# Fitting a nanobody to the helices of MerD

A phenylalanine, the only aromatic residue of the site, sits among aliphatic and charged side chains on a mostly helical surface of the target, the HTH-type transcriptional regulator MerD from Pseudomonadota. The binder is a nanobody. All structures and binding effects here are computed, so they are plausible estimates rather than measurements.

Target sequence: MNAYTISRLAEDAGVSVHVVRDYVLRGLLHPARRTDSGYGIFDEQSLMRLRFVRTAFESGIGLDELARLCRALDADDGSDVIGCVERLLRQIAARQAALAVVETQLAGLTHCADEGHAHA

Starting nanobody: QVQLQESGGGLVQPGGSLRLSCAASGFTSRYYLMYWVRQAPEKGLEWVSTISTDGGDTYYADSVKGRFTVSRDNAKNTLYLQMNSLKPEDAAQYYCAKLDVKYLFTGLAYRGQGTQVTVSS

This is the structural model for those sequences.
């Protein structure tokens, strides 16, 4: 089992220590344990969660929704976790559909220009 | 104990169809997201499809969209995968899986023994 200081966790996830601290404050991460001096020690599950949350956030999923999922996981509330996952999957599917519409519109600009007229 | 038993695999020509089944026991499947994964020889596991707890939402890998349909019958604790327009690249061992969302970020999932799909001319 790998043990991570906050500095090593941040480095392996490719984020600043400030980002890790912010995620802990928001309930998106928790240390696996604390040292006698109070420093947080993280584990491989923490790294996997951090990478997931970072990728989801950078993809446009809100931190409030991600925090709700993480709180459900930490509370061991299986039905609430499933509900969160289903809502996130629907949001992702809706975004993918919207992006596909935008992609078609942009690719179709040359089609509209080639026709050279308005339709009735 | 949790058990998943896949069936319905076989040999089919390109363009053919197969319907896979997954009989679940030892848990109430309607409380869980269920999914299909596949593994070709000397390759890693590839996600194929996911279905929501009530069956109302379905999700597919780009490689199978429009050709495969996942469904479930929660009264029978059974998951299905209808595979149409099969291609040689679809040949693989197919597994159904119960995703344990408690371990969402570790990728831990319970799966059956699988069923072999072979596509050849």
């Amino acid at each position: 089992m790998n043990a991570y200081t906050i500095s090593r966790l941040a480095e392996d996830a490719g984020v600043s220590v400030h980002v890790v601290r912010d995620y802990v404050l928001r309930g998106l991460l928790h240390p696996a344990r604390r040292t006698d001096s109070g420093y947080g020690i993280f584990d491989e599950q923490s790294l996997m969660r951090l990478r997931f949350v970072r990728t989801a956030f950078e993809s446009g999923i809100g931190l409030d929704e991600l925090a709700r999922l993480c709180r459900a996981l930490d509370a061991d509330d299986g039905s609430d976790v499933i509900g969160c996952v289903e809502r996130l999957l629907r949001q992702i599917a809706a975004r993918q559909a919207a992006l596909a519409v935008v992609e078609t519109q942009l690719a179709g600009l040359t089609h509209c220009a080639d026709e050279g007229h308005a339709h009735a | 104990q949790v058990q998943l038993q896949e069936s319905g695999g076989g040999l089919v020509q390109p363009g053919g169809s197969l319907r896979l089944s997954c009989a679940a026991s030892g848990f109430t499947s309607r409380y869980y997201l269920m999914y299909w994964v596949r593994q070709a020889p000397e390759k890693g596991l590839e996600w194929v499809s996911t279905i929501s707890t009530d069956g109302g939402d379905t999700y597919y890998a780009d490689s199978v969209k429009g050709r495969f349909t996942v469904s479930r019958d929660n009264a029978k604790n059974t998951l299905y995968l209808q595979m149409n327009s099969l291609k040689p690249e679809d040949a693989a061992q197919y597994y159904c899986a119960k995703l344990d969302v408690k371990y969402l970020f570790t990728g831990l999932a319970y799966r059956g023994q699988g069923t072999q799909v072979t596509v050849s001319s």

Each chain is numbered sequentially, without an antibody numbering scheme, and residues belong to the nanobody unless marked as MerD's. Each design is compared with the parent sequence, the best one so far.

## 1. Ser52→Arg/Asp57→Tyr

In CDR2, Ser52 grazes MerD Glu86, and Asp57 forms a salt bridge with MerD Arg90. What happens with arginine and tyrosine in their places?

Predicted affinity is much lower, and no reliable binding position emerges. Losing the salt bridge while adding two bulky side chains is a plausible cause.

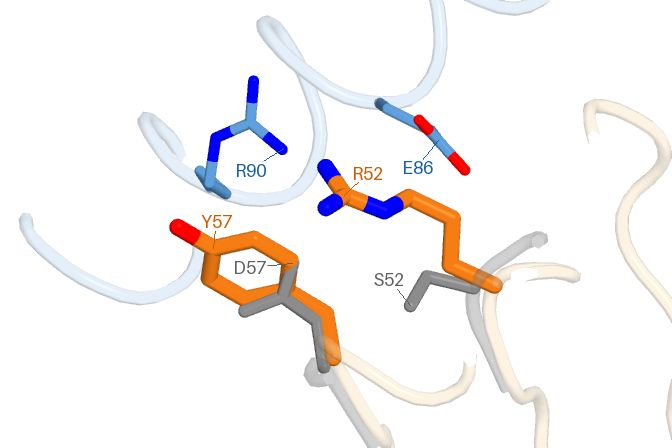
Ser52→Arg/Asp57→Tyr is overlaid on the parent's pose, with old side chains gray, new ones orange, and MerD Glu86 and Arg90 blue. These views use one predicted model apiece and draw its polar contacts as dashes; the description keeps to bonds found in a majority of the models.

## 2. Tyr32→Asn/Tyr59→Arg/Tyr103→Asp

Tyr32 in CDR1 has no stable partner, Tyr59 in CDR2 rests on MerD Leu89, and Tyr103 in CDR3 brushes MerD Gln45. How do three more polar residues fare?

The design comes out far behind in the prediction, with its placement uncertain. Arg59 may contribute by replacing a hydrophobic contact with positive charge near MerD Arg90.

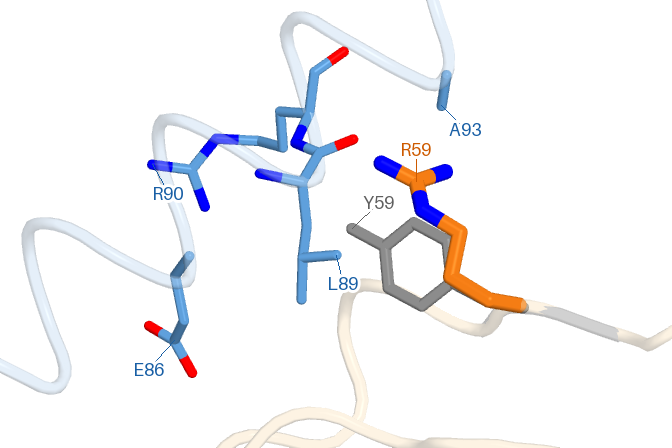
Tyr59→Arg is superimposed on the parent's pose near MerD Glu86, Leu89 and Arg90.

## 3. Thr53→Ser/Thr106→Met

Thr53 in CDR2 touches and hydrogen-bonds to MerD Glu86, while Thr106 in CDR3 meets MerD Gln45 and Met48. What follows from trimming one and lengthening the other?

Predicted affinity is higher, and both mutations enter the parent sequence. Ser53 keeps the hydrogen bonds, Met106 additionally reaches MerD Glu44, and Tyr32 settles against MerD Ile82. Flexible methionine probably covers more of the helix, while serine preserves the hydroxyl.

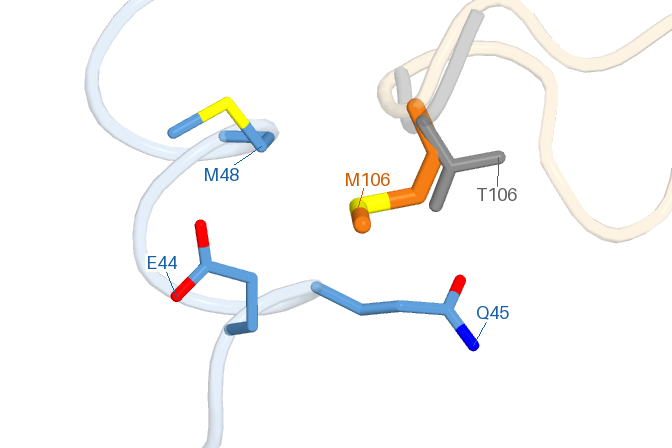
Thr106→Met appears beside MerD Glu44, Gln45 and Met48.

## 4. Asp57→Asn/Tyr103→Lys/Phe105→Tyr

Asp57 pairs with MerD Arg90, Tyr103 now leans on MerD Gln45, and Phe105 in CDR3 nestles among MerD Met48, Arg49, Phe52, Leu69 and Leu73. What do two charge changes and a hydroxyl do?

They make a much poorer predicted binder, with no dependable orientation. Asparagine cannot form the salt bridge, and burying the Tyr105 hydroxyl in a largely hydrophobic pocket may also be costly.

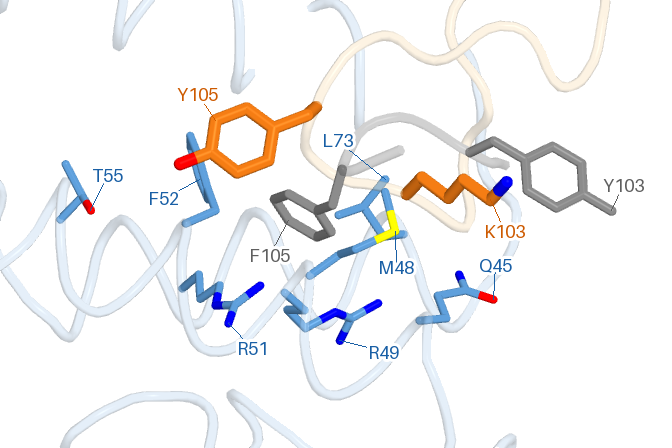
Phe105→Tyr and Tyr103→Lys are shown with MerD Gln45, Met48, Arg49 and Phe52.

## 5. Tyr32→Trp/Leu108→Ile

Tyr32 lies against MerD Ile82, whereas Leu108 in CDR3 makes no lasting contact. Do a larger ring and a shifted branch matter?

Predicted affinity is about the same, so the parent sequence stays. Trp32 keeps MerD Ile82 and adds MerD Gly78, a reminder that an extra contact need not bring a gain.

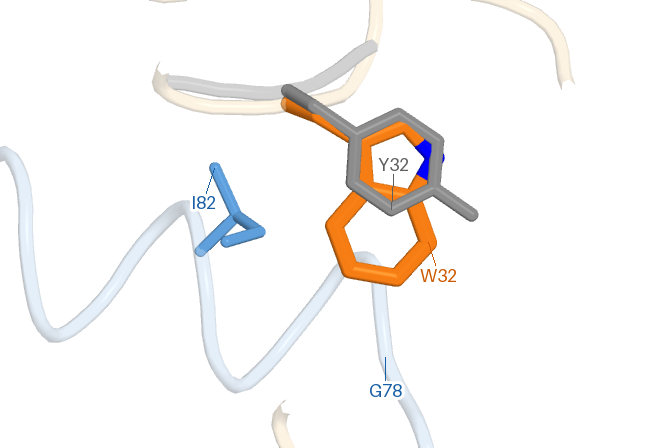
Tyr32→Trp is drawn beside MerD Gly78 and Ile82.

## 6. Leu33→Arg/Tyr103→Phe/Phe105→Tyr

Leu33 in CDR1 covers MerD Val85, Glu86 and Leu89, Tyr103 touches MerD Gln45, and Phe105 occupies the pocket by MerD Phe52. What comes of adding a charge and swapping the rings?

Predicted affinity is far lower, and the complex has no well-defined arrangement. Although MerD Glu86 is nearby, arginine probably suits the surrounding hydrocarbon poorly, and Tyr105 may add its own penalty.

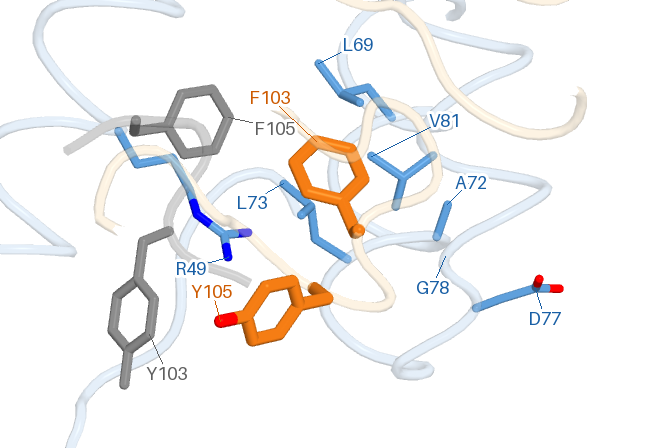
Phe105→Tyr and Tyr103→Phe are overlaid on the parent's pose with MerD Arg49, Leu69, Leu73 and Val81.

## 7. Tyr59→Leu/Val101→Tyr

Tyr59 contacts MerD Leu89, and Val101 in CDR3 sits against MerD Val81 and Ile82. What if one position loses a ring and the other gains one?

This design falls far behind in the prediction and cannot be placed reliably. Tyrosine may crowd the space valine occupied, while leucine may cover MerD Leu89 less well.

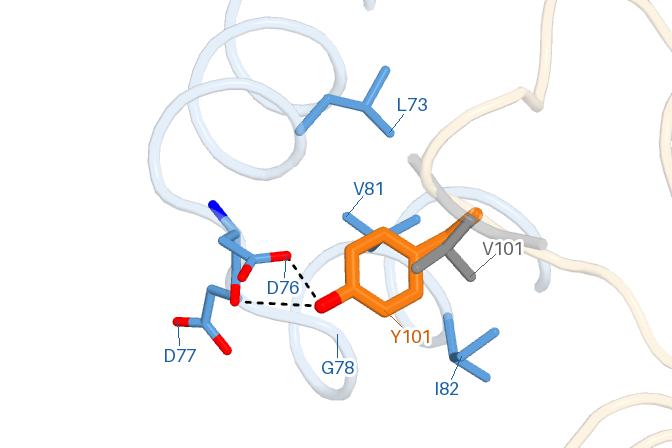
Val101→Tyr is shown with MerD Asp76, Gly78, Val81 and Ile82.

## 8. Leu33→Gln/Lys102→Ser

Leu33 rests on MerD Val85, Glu86 and Leu89. Lys102 in CDR3, initially salt-bridged to MerD Asp76, now just skims MerD Gln45. How do neutral polar replacements compare?

The result is a far poorer predicted binder without a settled pose. Since Lys102 makes so little contact, the loss of hydrophobic Leu33 is the likelier cause.

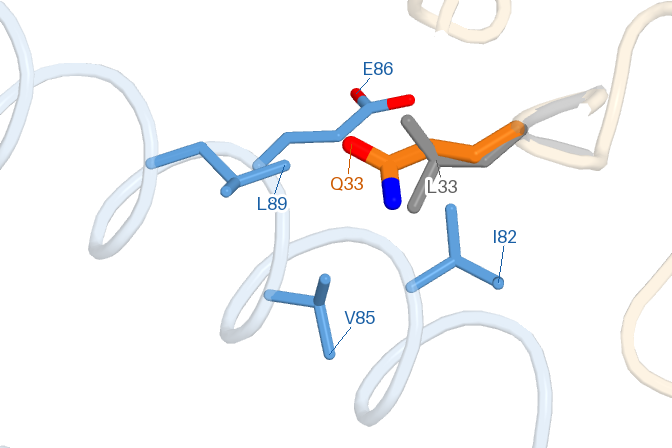
Leu33→Gln is laid over the parent's pose beside MerD Ile82, Val85, Glu86 and Leu89.

## 9. Leu33→Arg/Val101→Leu/Phe105→Trp

Leu33 lies over MerD Val85, Val101 meets MerD Val81 and Ile82, and Phe105 fills its pocket. What does enlarging all three do?

Predicted affinity is much lower, with no trustworthy docking geometry. Either a buried charge at position 33 or crowding in CDR3 could explain it.

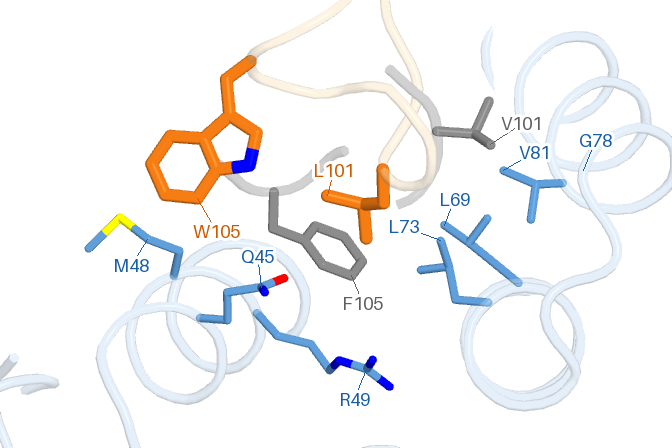
Phe105→Trp and Val101→Leu are superimposed on the parent's pose among MerD Met48, Arg49, Leu73 and Val81.

## 10. Tyr32→Trp/Leu104→Phe

Tyr32 touches MerD Ile82, and Leu104 in CDR3 contacts MerD Leu69, Leu73 and Val85. How do larger, aromatic side chains fare here?

The design comes out ahead in the prediction and becomes the parent sequence. Trp32 adds MerD Gly78 and Phe104 keeps leucine's partners, although Leu33, Val101 and Phe105 lose MerD Leu89, Ile82 and Leu69, respectively. Design 5 also carries Trp32 and shows no gain, so fuller hydrophobic packing by Phe104 is a reasonable but unproven explanation.

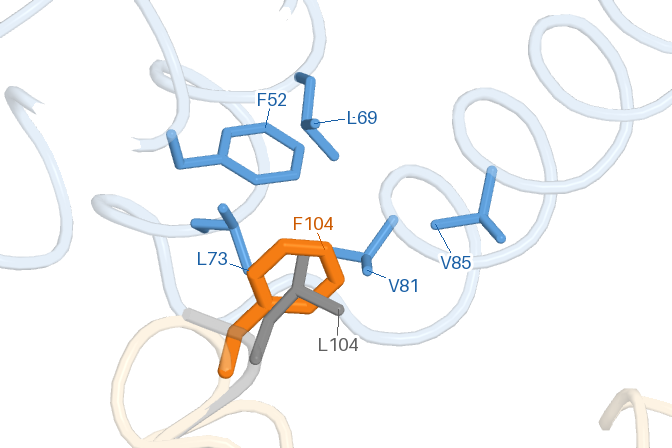
Leu104→Phe appears among MerD Phe52, Leu69, Leu73 and Val85.

## 11. Val101→Tyr/Phe105→Tyr

Val101 now touches MerD Val81, and Phe105 contacts MerD Met48, Arg49, Phe52 and Leu73. What does tyrosine do at both positions?

Predicted affinity is far lower. Tyr101 hydrogen-bonds to MerD Asp76, and Tyr105 to MerD Gln45, but Tyr105 leaves MerD Leu73, Phe104 loses MerD Val85, and Trp32 loses MerD Gly78. The new hydrogen bonds apparently fail to repay the disturbed packing.

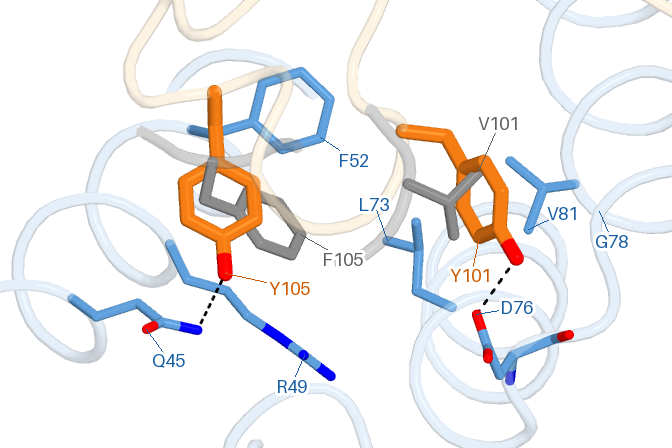
Val101→Tyr/Phe105→Tyr is shown with MerD Gln45, Phe52, Leu73 and Asp76.

## 12. Phe104→Leu/Phe105→Tyr

Phe104 lies on MerD Leu69, Leu73 and Val85, next to Phe105 in its pocket. What happens when leucine returns alongside a tyrosine?

This is a much poorer predicted binder, and its position is unresolved. Leu104 is tolerated in earlier parents, so suspicion falls mainly on the Tyr105 hydroxyl.

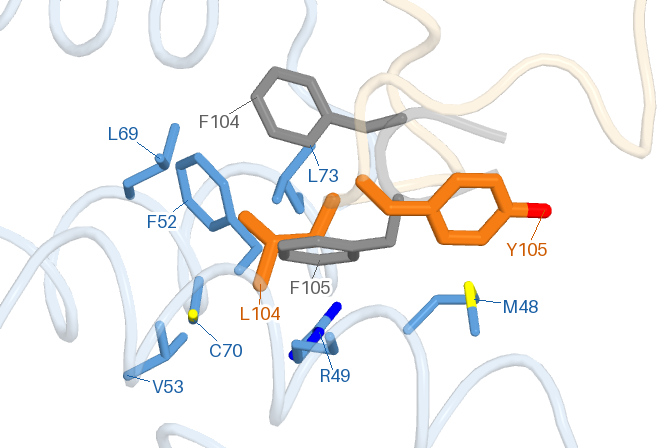
Phe104→Leu/Phe105→Tyr is drawn with MerD Met48, Phe52, Leu69 and Leu73.

## 13. Leu33→Thr/Lys102→His

Leu33 now sits on MerD Ile82 and Val85, while Lys102 grazes MerD Gln45 and Asp76. How do threonine and histidine compare?

They leave the design far behind in the prediction, without a convincing pose. Shorter and more polar than leucine, threonine probably covers the hydrophobic patch poorly, though His102 may contribute.

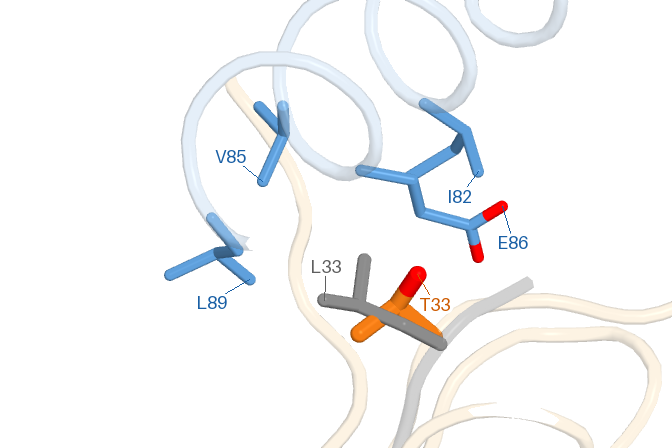
Leu33→Thr is overlaid on the parent's pose near MerD Ile82 and Val85.

## 14. Phe104→Leu/Met106→Phe

Phe104 contacts MerD Leu69, Leu73 and Val85, and Met106 lies along MerD Gln45 and Met48. What if the ring moves from position 104 to 106?

Predicted affinity is lower. Leu104 keeps the same partners, Phe106 adds MerD Glu44, and Lys102 gains a backbone hydrogen bond to MerD Gln45. Val101 and Phe105 also regain MerD Ile82 and Leu69, so the contacts do not explain the decline.

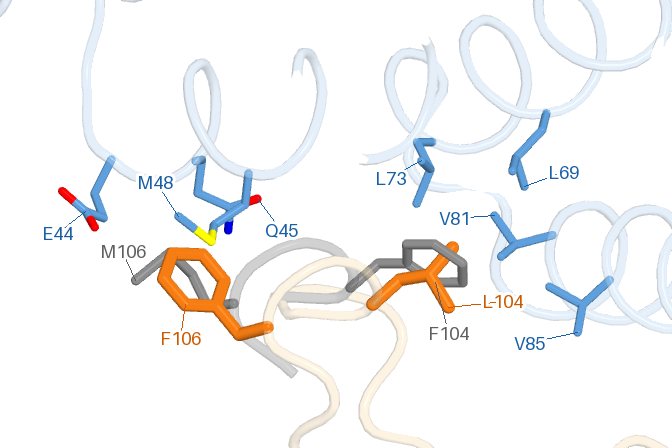
Phe104→Leu/Met106→Phe appears with MerD Glu44, Met48, Leu69 and Leu73.

## 15. Ser52→Ala/Val101→Thr

Ser52 rests against MerD Glu86, and Val101 against MerD Val81. What follows from removing one hydroxyl and adding another?

The prediction is roughly level, and neither mutation is kept. Ala52 only brushes MerD Glu86, while Thr101 retains MerD Val81, presumably because threonine resembles valine in shape.

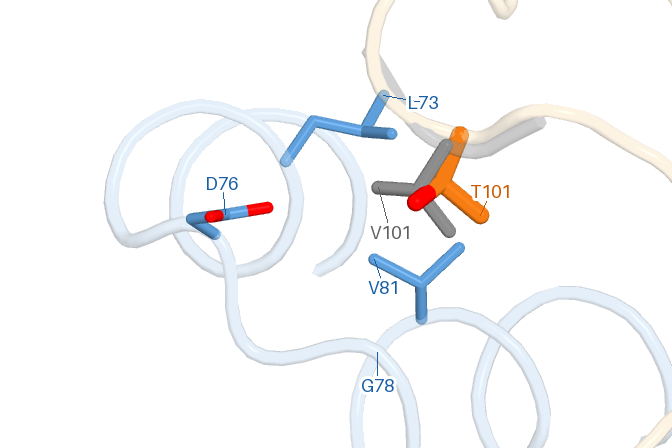
Val101→Thr is shown near MerD Leu73, Asp76 and Val81.

## 16. Phe104→Ala/Phe105→Ile

Together, these rings span MerD Met48, Arg49, Phe52, Leu69, Leu73 and Val85. How do aliphatic side chains fare instead?

Predicted affinity is much lower, and no clear binding mode remains. The smaller side chains are still hydrophobic, but probably leave too much space unfilled.

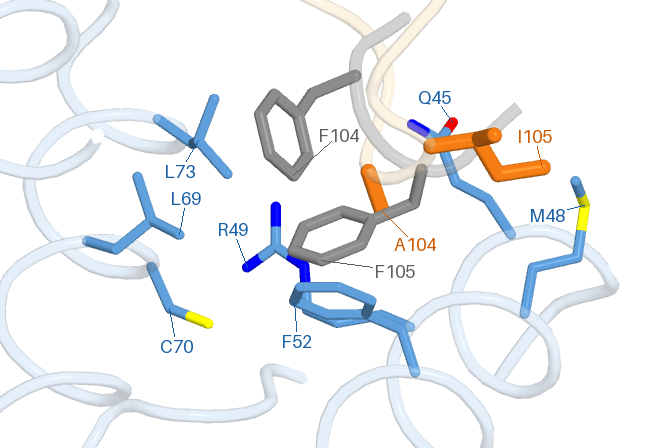
Phe104→Ala/Phe105→Ile is drawn among MerD Met48, Phe52, Leu69 and Leu73.

## 17. Tyr31→Lys/Val101→Ile/Leu108→Ile

Tyr31 in CDR1 skims MerD Ile82, Val101 touches MerD Val81, and Leu108 has no regular partner. What do a lysine and two isoleucines bring?

The design is a better predicted binder, and all three mutations are kept. Ile101 reaches MerD Asp76 as well as Val81, Lys31 only skims MerD Ile82, Ile108 remains unengaged, and Trp32 loses MerD Gly78. The modest extension at position 101 may help, but its effect is not isolated.

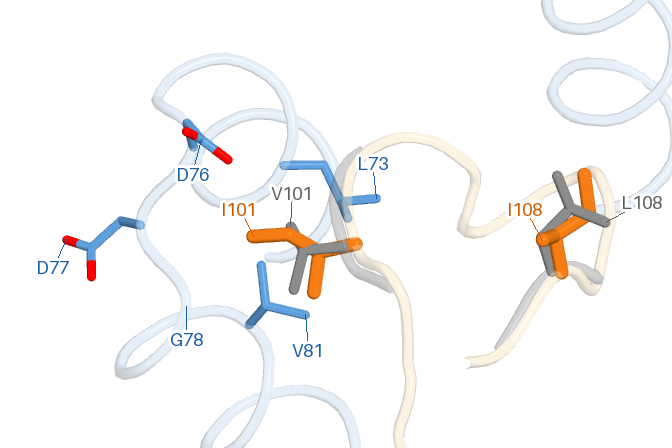
Val101→Ile and Leu108→Ile are shown with MerD Leu73, Asp76 and Val81.

## What MerD wants from a binder

Design 17 is the best overall and comes out far ahead of the start in the prediction. It carries Tyr31→Lys/Tyr32→Trp/Thr53→Ser/Val101→Ile/Leu104→Phe/Thr106→Met/Leu108→Ile.

Final nanobody: QVQLQESGGGLVQPGGSLRLSCAASGFTSRKWLMYWVRQAPEKGLEWVSTISSDGGDTYYADSVKGRFTVSRDNAKNTLYLQMNSLKPEDAAQYYCAKLDIKYFFMGIAYRGQGTQVTVSS

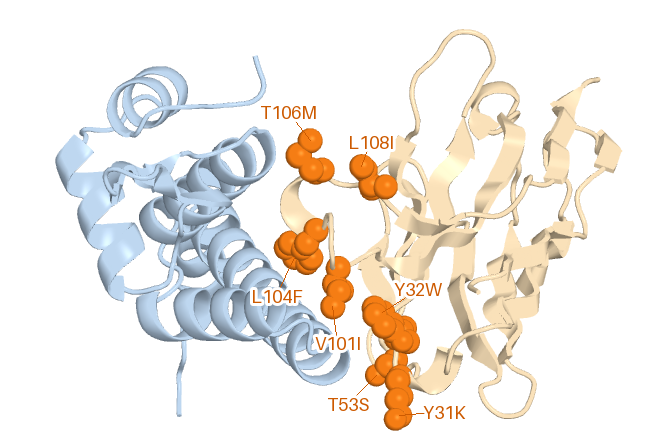
The whole final complex shows MerD in pale blue and the nanobody in pale orange, with side chains changed from the start as orange spheres.

The predictions favor a hydrophobic CDR3, with Phe104 on MerD Leu69, Leu73 and Val85, and Phe105 among MerD Met48, Arg49, Phe52 and Leu73. Flanking them are flexible Met106 and a compact, branched residue such as isoleucine at position 101. In CDR1, Leu33 and an aromatic residue at position 32 cover MerD Ile82 and Val85. CDR2 supplies a small hydroxyl residue at position 53 for MerD Glu86, Asp57 for MerD Arg90, and Tyr59 for MerD Leu89.

The predictions disfavor designs with a polar residue at position 33, tyrosine at 101, or any tested replacement of Asp57, Tyr59 or Phe105. Because every design combines mutations, these preferences are inferences, best supported at positions 33 and 105.